# Editing a minibinder against a Cannabis sativa Copia-like domain

The site posed a problem of mixed chemistry: leucine, isoleucine and aromatic side chains lay among aspartates and glutamates, across both helices and loops. A binder covering such a surface has to bury nonpolar groups without leaving carboxylates stripped of water and unpaired.

The target was the retrotransposon Copia-like N-terminal domain-containing protein from Cannabis sativa. All structures and outcomes here were computed with a structure prediction model, not measured, and real binding may differ.

Target sequence: MVQSQDQSTIVDDHHTTAPQANRPVNDNLSSPFFLSIGDHPGLMLVSTILNDNNYQSCKRGITMVLVAKNKIAFIDDSLPLPEISNPYLNSWLRCNNLVMSWLVNSVSQEIAQSIMYFDLAIDMWNDLAERFNKGNGPQIF

Starting binder, 83 residues: MKSIEEIVKDHEKKVDDFLDEMDKIQKKIGKPDKPIYIEFPDLGISVEVAIAGYPLSNPENVKKVKRQILVKLYLLLKEKENQ

A model of the two together, with the target as the first chain:
Amino acid sequence: MVQSQDQSTIVDDHHTTAPQANRPVNDNLSSPFFLSIGDHPGLMLVSTILNDNNYQSCKRGITMVLVAKNKIAFIDDSLPLPEISNPYLNSWLRCNNLVMSWLVNSVSQEIAQSIMYFDLAIDMWNDLAERFNKGNGPQIF
Amino acid sequence: MKSIEEIVKDHEKKVDDFLDEMDKIQKKIGKPDKPIYIEFPDLGISVEVAIAGYPLSNPENVKKVKRQILVKLYLLLKEKENQ
Repeated sequence: MVQSQDQSTIVDDHHTTAPQANRPVNDNLSSPFFLSIGDHPGLMLVSTILNDNNYQSCKRGITMVLVAKNKIAFIDDSLPLPEISNPYLNSWLRCNNLVMSWLVNSVSQEIAQSIMYFDLAIDMWNDLAERFNKGNGPQIF
Repeated sequence: MKSIEEIVKDHEKKVDDFLDEMDKIQKKIGKPDKPIYIEFPDLGISVEVAIAGYPLSNPENVKKVKRQILVKLYLLLKEKENQ
């Protein structure tokens, strides 16, 4: 007399292997390579397009967004292009290209055409600073 | 058959010599206003180099630009291998 049903099957159950004592969410969010849904190539970093009249406010706004997204390291030289053998090379290149696309989307069309030939986001950023952050006084003091 | 990494390593001296020549050019004329290319004719590859804003008298900048060139060469070689 057997009343039990043979319904045992191997259940496809995905267990997380991350220990709870490791702060994996903070570690993931702390990674400069972390990408969220909002980190698409079409993102614009400012509410008003950067031009020669608003550089200081746009610089501040862009910097705040890049800090919040943990991408400031791609424009401040704290995370330079890795060696070929580095396992994060492809992730680095993807993030660098995203930051470059965000900078291009955040400037006027005329400025965008002049910065699109850079290979590194830090070079784009420094070029913008050199153009718009030069001394504002007369060339002859 | 050489790996891509070995091919890149074999071309490091050409990159070093190129950067020494660019340092001399920067000292004479300052910032170039057009992209500069390093040619690898044995590989059929030309790599575009953006050296504006990189004073090559600073050894850290030489390291950065050299790494840029070598990574671009590596990626172009991988692209050819996949064709």

Each mutant was made from and compared with the parent sequence, meaning the best design up to that point. Edited residues always belong to the binder.

## 1. A50->S/G53->R

Both edits fell in a binder loop, where A50 grazed target D119 and G53 had no lasting partner. The mutant scored far above the start and became the parent sequence.

R53 lay against target D123 and N126, hydrogen-bonded to the N126 backbone and formed a salt bridge with E130. S50 made no stable contact. A long cation reaching an acidic helix probably explained the gain, although the edits were not tested separately.

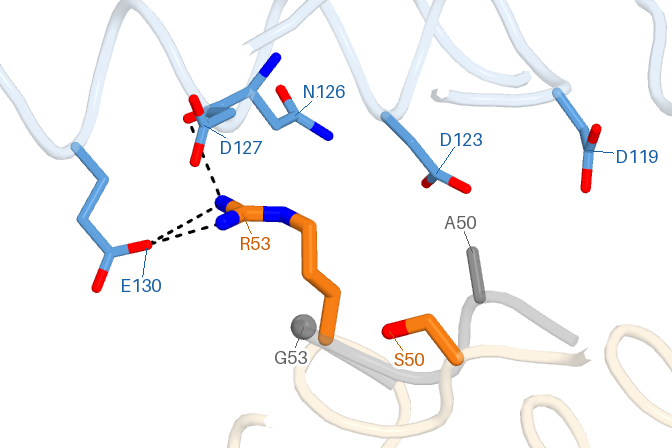
G53->R and A50->S, with old side chains in gray and new ones in orange, beside target D119, D123, N126, D127 and E130 in blue. Dashes in these pictures mark polar contacts in a single prediction; the description keeps to bonds found in a majority of the models.

## 2. Y37->E/A52->K

Neither Y37, in the first strand, nor A52, in the loop, had consistently touched the target. Predicted affinity was higher, and both edits were carried forward.

K52 rested on target F118 and paired with D127, while E37 stayed off the interface. Lysine plausibly suited this spot because its methylenes can cover an aromatic ring while its amine meets a carboxylate. Elsewhere, binder P35 gained contact with target Y117, and binder R53 lost its hydrogen bond to the target backbone.

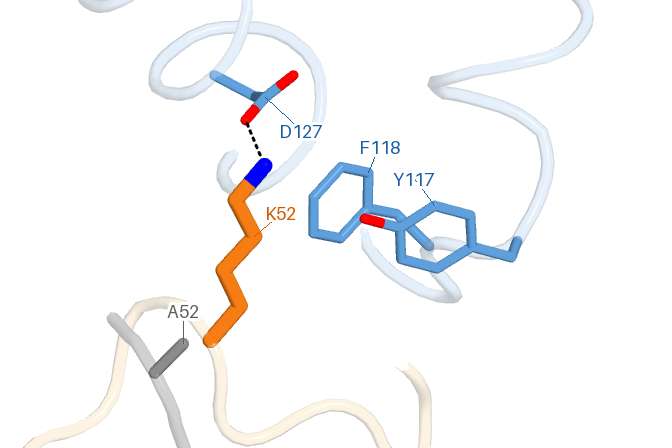
A52->K with target Y117, F118 and D127.

## 3. P35->L/S50->D/R53->K

Among these loop residues, P35 had touched target Y117, and S50 had by now settled against Y117 and F118. R53 had run along target F118, D123, N126 and D127 to pair with E130. The predicted effect was neutral, so the parent sequence stayed.

K53 preserved arginine's contacts and added a salt bridge to target D127, whereas L35 and D50 disengaged. Lysine appeared to be a workable substitute at 53, though gains and losses could have cancelled.

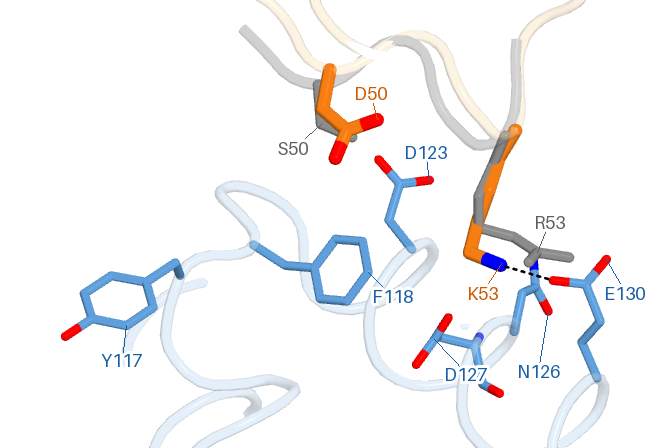
R53->K and S50->D with target Y117, F118, D127 and E130.

## 4. D33->E/Q68->M/L70->S

Loop residue D33 had made a backbone hydrogen bond to target Y117. In the binder's second helix, Q68 had leaned on target L81 and L120, and L70 had brushed I84. The calculation favored this mutant, which became the parent sequence.

M68 contacted target D119 as well as L81 and L120. E33 let go of the target, S70 remained marginal, and binder S50 gained a backbone hydrogen bond to target D119. Methionine may have fitted between leucines better than a polar amide, but its contribution was not isolated.

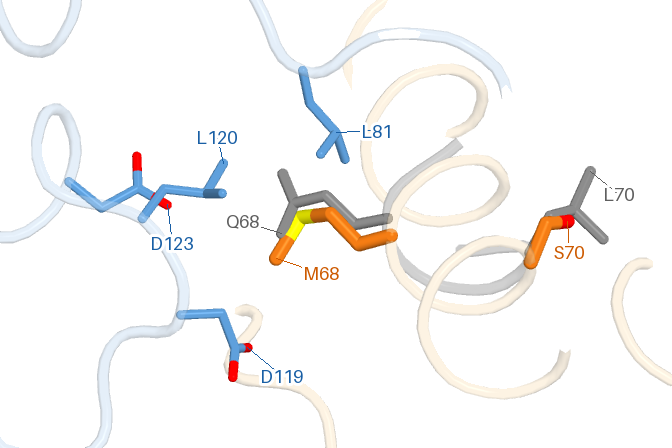
Q68->M and L70->S with target L81, D119, L120 and D123.

## 5. K52->H/R53->F

Both loop residues had covered target F118, with K52 bridging to D127 and R53 to E130. This mutant scored far below the parent sequence and was dropped.

H52 had no persistent contact, and F53 lay on target Y117 and F118, away from the acids. Aromatic packing apparently could not replace the salt bridges.

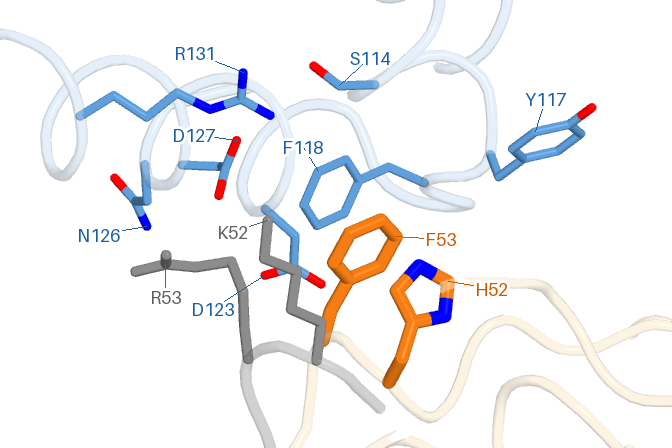
R53->F and K52->H with target Y117, F118, D123 and D127.

## 6. V49->L/R67->L/M68->R

V49, in the second strand, had skimmed target D119. On the second helix, R67 had paired with target E83 and hydrogen-bonded to the L81 backbone, while M68 had sat against L81, D119 and L120. The combination was computed to be highly unfavorable and was discarded.

The binder could not be placed reliably, so no new contacts could be read. Leucine cannot make arginine's polar bonds, and a charge at 68 may have been costly beside the target's leucines.

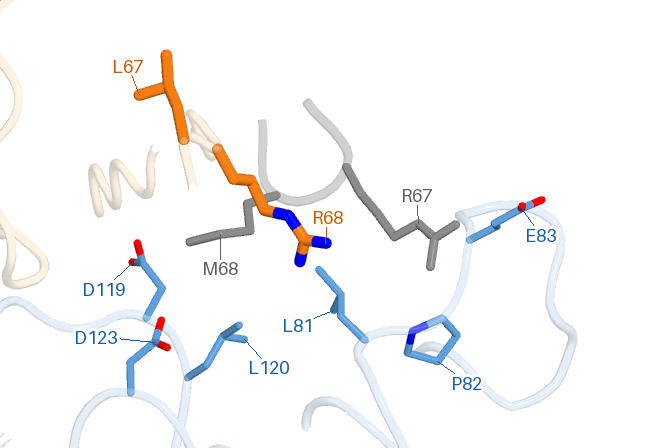
M68->R and R67->L, overlaid on the parent sequence's pose, with target L81, E83, D119 and L120.

## 7. I25->L/S50->P/R53->H

I25, in the first helix, had been outside the interface. S50 had touched target F118 and bonded through its backbone to D119, and R53 had reached E130. Predicted affinity was lower, and the parent sequence was retained.

P50 only grazed target D119, H53 kept only F118, and binder K52 lost its hold on F118 and D127. Proline lacks a backbone NH, and histidine is short and mostly neutral, so either might have loosened the loop.

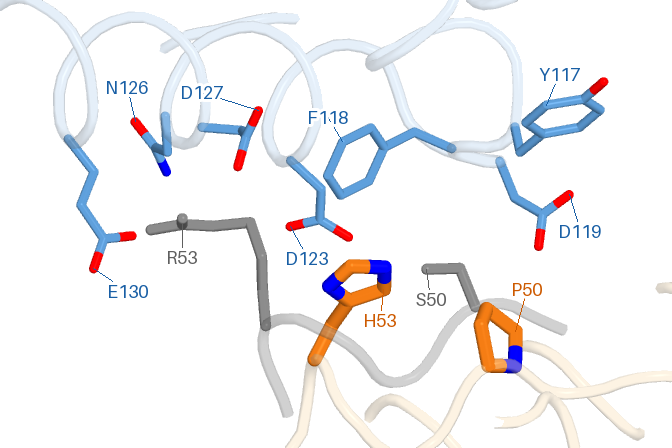
R53->H and S50->P with target F118, D119, D127 and E130.

## 8. S50->I/R53->S

These edits replaced the serine beside target F118 and D119 and the arginine that had stretched along the acidic helix to E130. The predicted effect was negative, and neither was kept.

I50 still touched target F118 but lacked the bond to D119, and S53 found no regular partner. Serine was probably too short, besides being uncharged, to stand in for arginine.

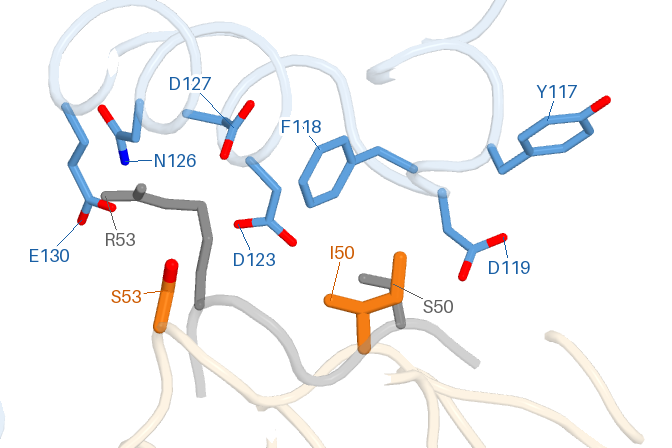
R53->S and S50->I with target F118, D119, D123 and E130.

## 9. Y54->F/R67->Q/Y74->K

Loop residue Y54 had hydrogen-bonded to target D123. On the second helix, R67 had paired with target E83, and Y74 had covered I84 and L89. The mutant was strongly disfavored by the calculation and set aside.

F54 touched target D123 without a hydrogen bond. Q67 bonded to the target backbone at L81 and P82 but lost E83, and K74 touched L89 and bonded to the I84 backbone. The new backbone bonds seemed a poor trade for the lost side-chain interactions, though no single edit could be blamed.

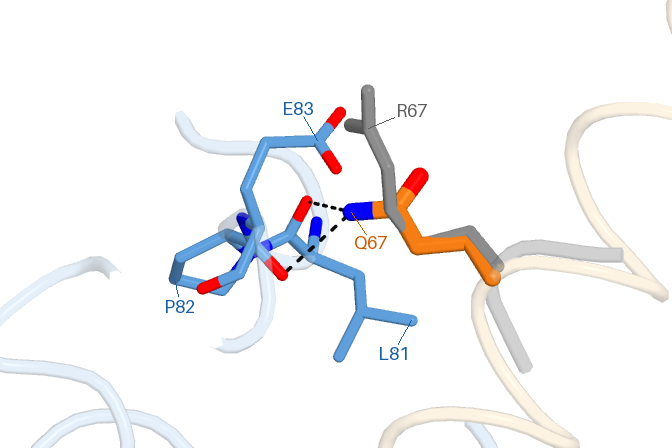
R67->Q with target L81, P82 and E83.

## 10. M68->D/V71->M/L75->T

These residues had formed a nonpolar face on the second helix: M68 against target L81, D119 and L120, V71 among L81, I84, L89 and L93, and L75 on L93. Predicted affinity was much lower, leaving the parent sequence in place.

No trustworthy arrangement of the complex emerged. Possible causes included repulsion between D68 and target D119, crowding by M71, and reduced nonpolar surface at T75.

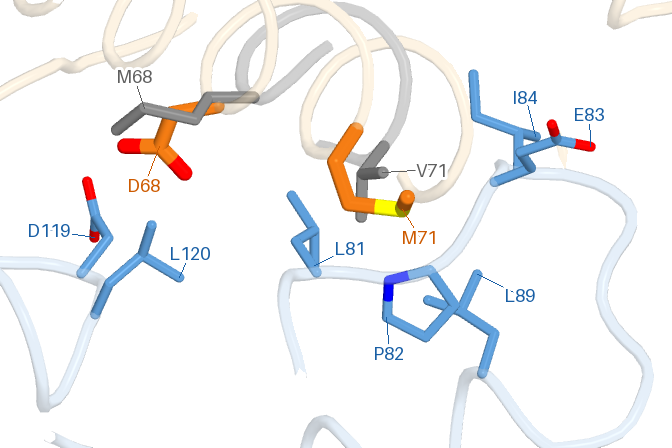
V71->M and M68->D with target L81, I84, L89, D119 and L120.

## 11. E48->K/K52->Y

E48, in the second strand, had made glancing contact with target D119. K52 had engaged target F118 and D127, though close to the like charge of R131. The predicted effect was strongly negative, and the edits were dropped.

Y52 merely brushed target F118 and D127, K48 found no partner, and binder S50 lost its bond to D119. Losing the salt bridge may have outweighed any relief from repulsion.

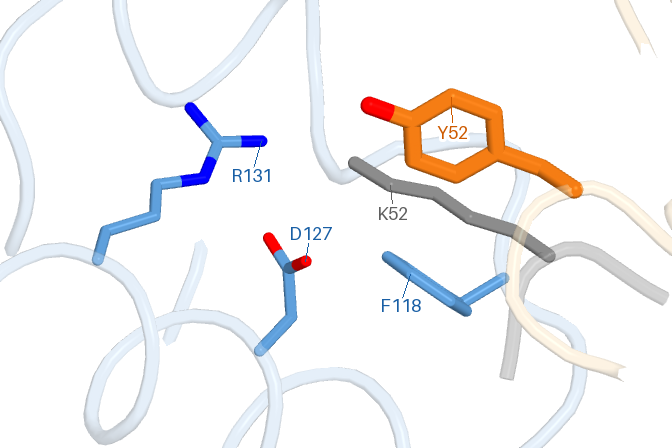
K52->Y with target F118, D127 and R131.

## 12. E33->P/Y74->P

E33 had sat in a loop with no regular target contact, while Y74 had rested on target I84 and L89. The pair scored far below the parent sequence and was not kept.

P33 stayed off the target and P74 scarcely reached I84. E5 and V8, on the binder's first helix, also lost target I84. Proline probably distorted the second helix as well as removing a broad ring, which could explain the wider loss.

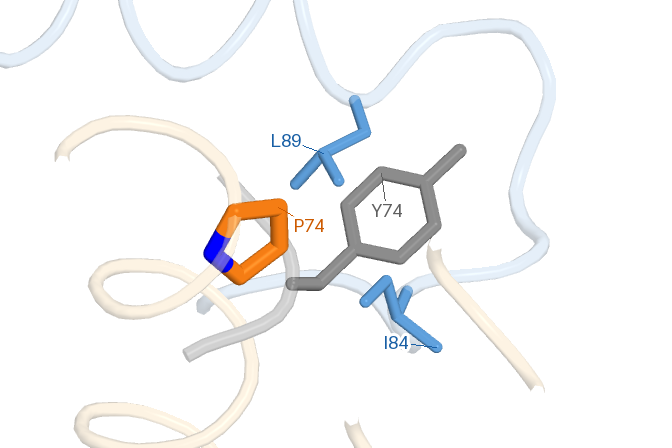
Y74->P with target I84 and L89.

## 13. Y54->F/K72->R

Y54 had hydrogen-bonded to target D123, and K72, on the second helix, had lain against D119 in a salt bridge. The calculation strongly disfavored the mutant, and the parent sequence stood.

R72 kept the salt bridge but not the packing. F54 touched target F118 and D123 without the hydrogen bond, while binder S50 lost its bond to D119 and K52 lost F118 and D127. Mutant 9 had shared Y54->F and also lost the K52 bridge, suggesting that the hydroxyl helped position the loop, although the edit was never made alone.

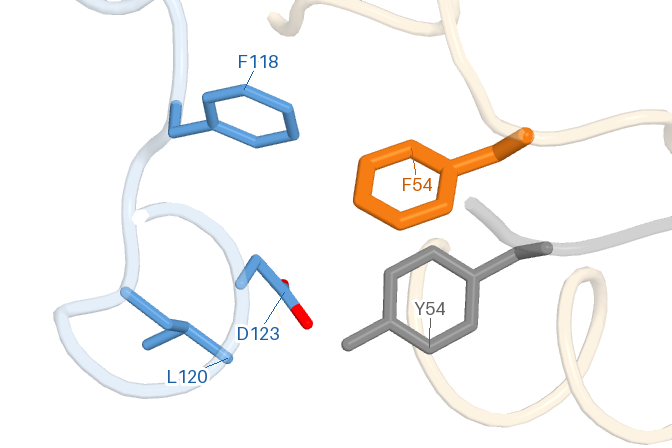
Y54->F with target F118, L120 and D123.

## 14. P35->K/K52->L/L75->Y

P35 had contacted target Y117, K52 had met F118 and D127, and L75 had covered L93. These edits were computed to be unfavorable and were left behind.

K35 retained target Y117, and L52 lay on Y117 and F118 with no charge to offer D127. Y75 lost target L93, perhaps because its ring did not fit. Either loss could have accounted for the decline.

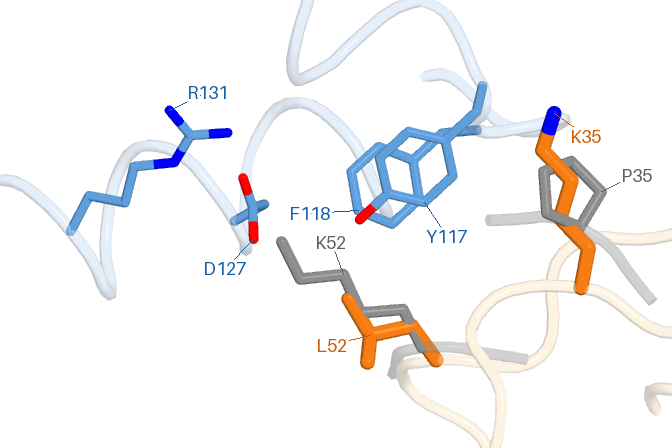
K52->L and P35->K with target Y117, F118, D127 and R131.

## 15. R53->K/R67->V

R53 had paired with target E130, and R67 had held E83 and the L81 backbone. Predicted affinity was far lower, so neither edit was adopted.

K53 bridged to target D127 and E130, whereas V67 touched L81 and E83 without polar bonds. Because R53->K had been tolerated in mutant 3, R67->V was the likelier cause, though the sequence backgrounds differed.

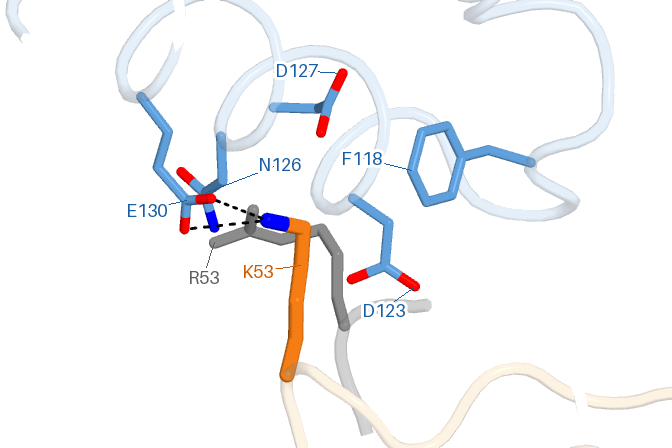
R53->K with target F118, D123, D127 and E130.

## 16. R53->Y/R67->E

The same arginines, partners of target E130 and E83 respectively, were exchanged for an aromatic residue and an acid. The mutant scored far below the parent sequence and was discarded.

Y53 hydrogen-bonded to target D127 and E130, and E67 bonded to the I84 backbone while lying against E83. Neutral hydrogen bonds probably did not repay the lost salt bridges, and the neighboring carboxylates may have repelled each other.

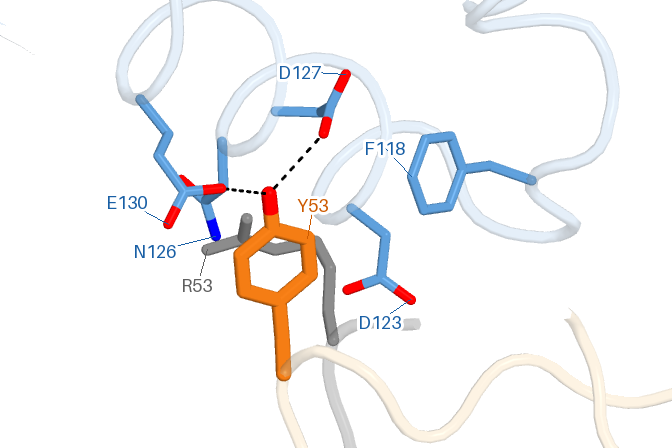
R53->Y with target F118, D127 and E130.

## The resulting design

Mutant 4 was the best overall, with a confidently modelled interface and a predicted affinity far higher than the start's. It carried D33->E/Y37->E/A50->S/A52->K/G53->R/Q68->M/L70->S.

Final binder: MKSIEEIVKDHEKKVDDFLDEMDKIQKKIGKPEKPIEIEFPDLGISVEVSIKRYPLSNPENVKKVKRMISVKLYLLLKEKENQ

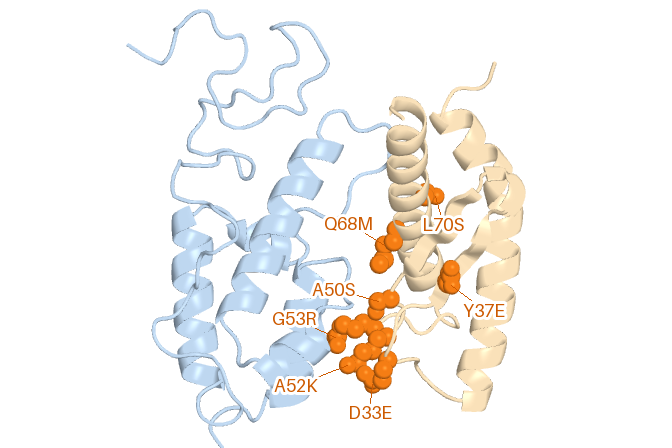
The whole final complex, with the target in pale blue, the binder in pale orange and side chains that differ from the start as orange spheres.

## What this target wants

The predictions favored long cations facing the target's acids: binder K52 at D127, R53 at E130, R67 at E83 and K72 at D119. Lysine appeared acceptable at 53. Within the binder loop, they also favored tyrosine at 54, hydrogen-bonded to target D123, while the need for serine at 50 was less clear.

Against target L81, I84, L89, L93 and L120, the favored surface was an intact, largely nonpolar helix face of binder M68, V71, Y74 and L75, with E5 and V8 also covering I84.

The calculation disfavored mutants that removed the positive charge at binder positions 52, 53 or 67, deleted the hydroxyl at 54, put a charge at 68, placed proline or lysine at 74, or resized 71 or 75. Every mutant combined edits, so these preferences remain inferences from the pattern of predictions.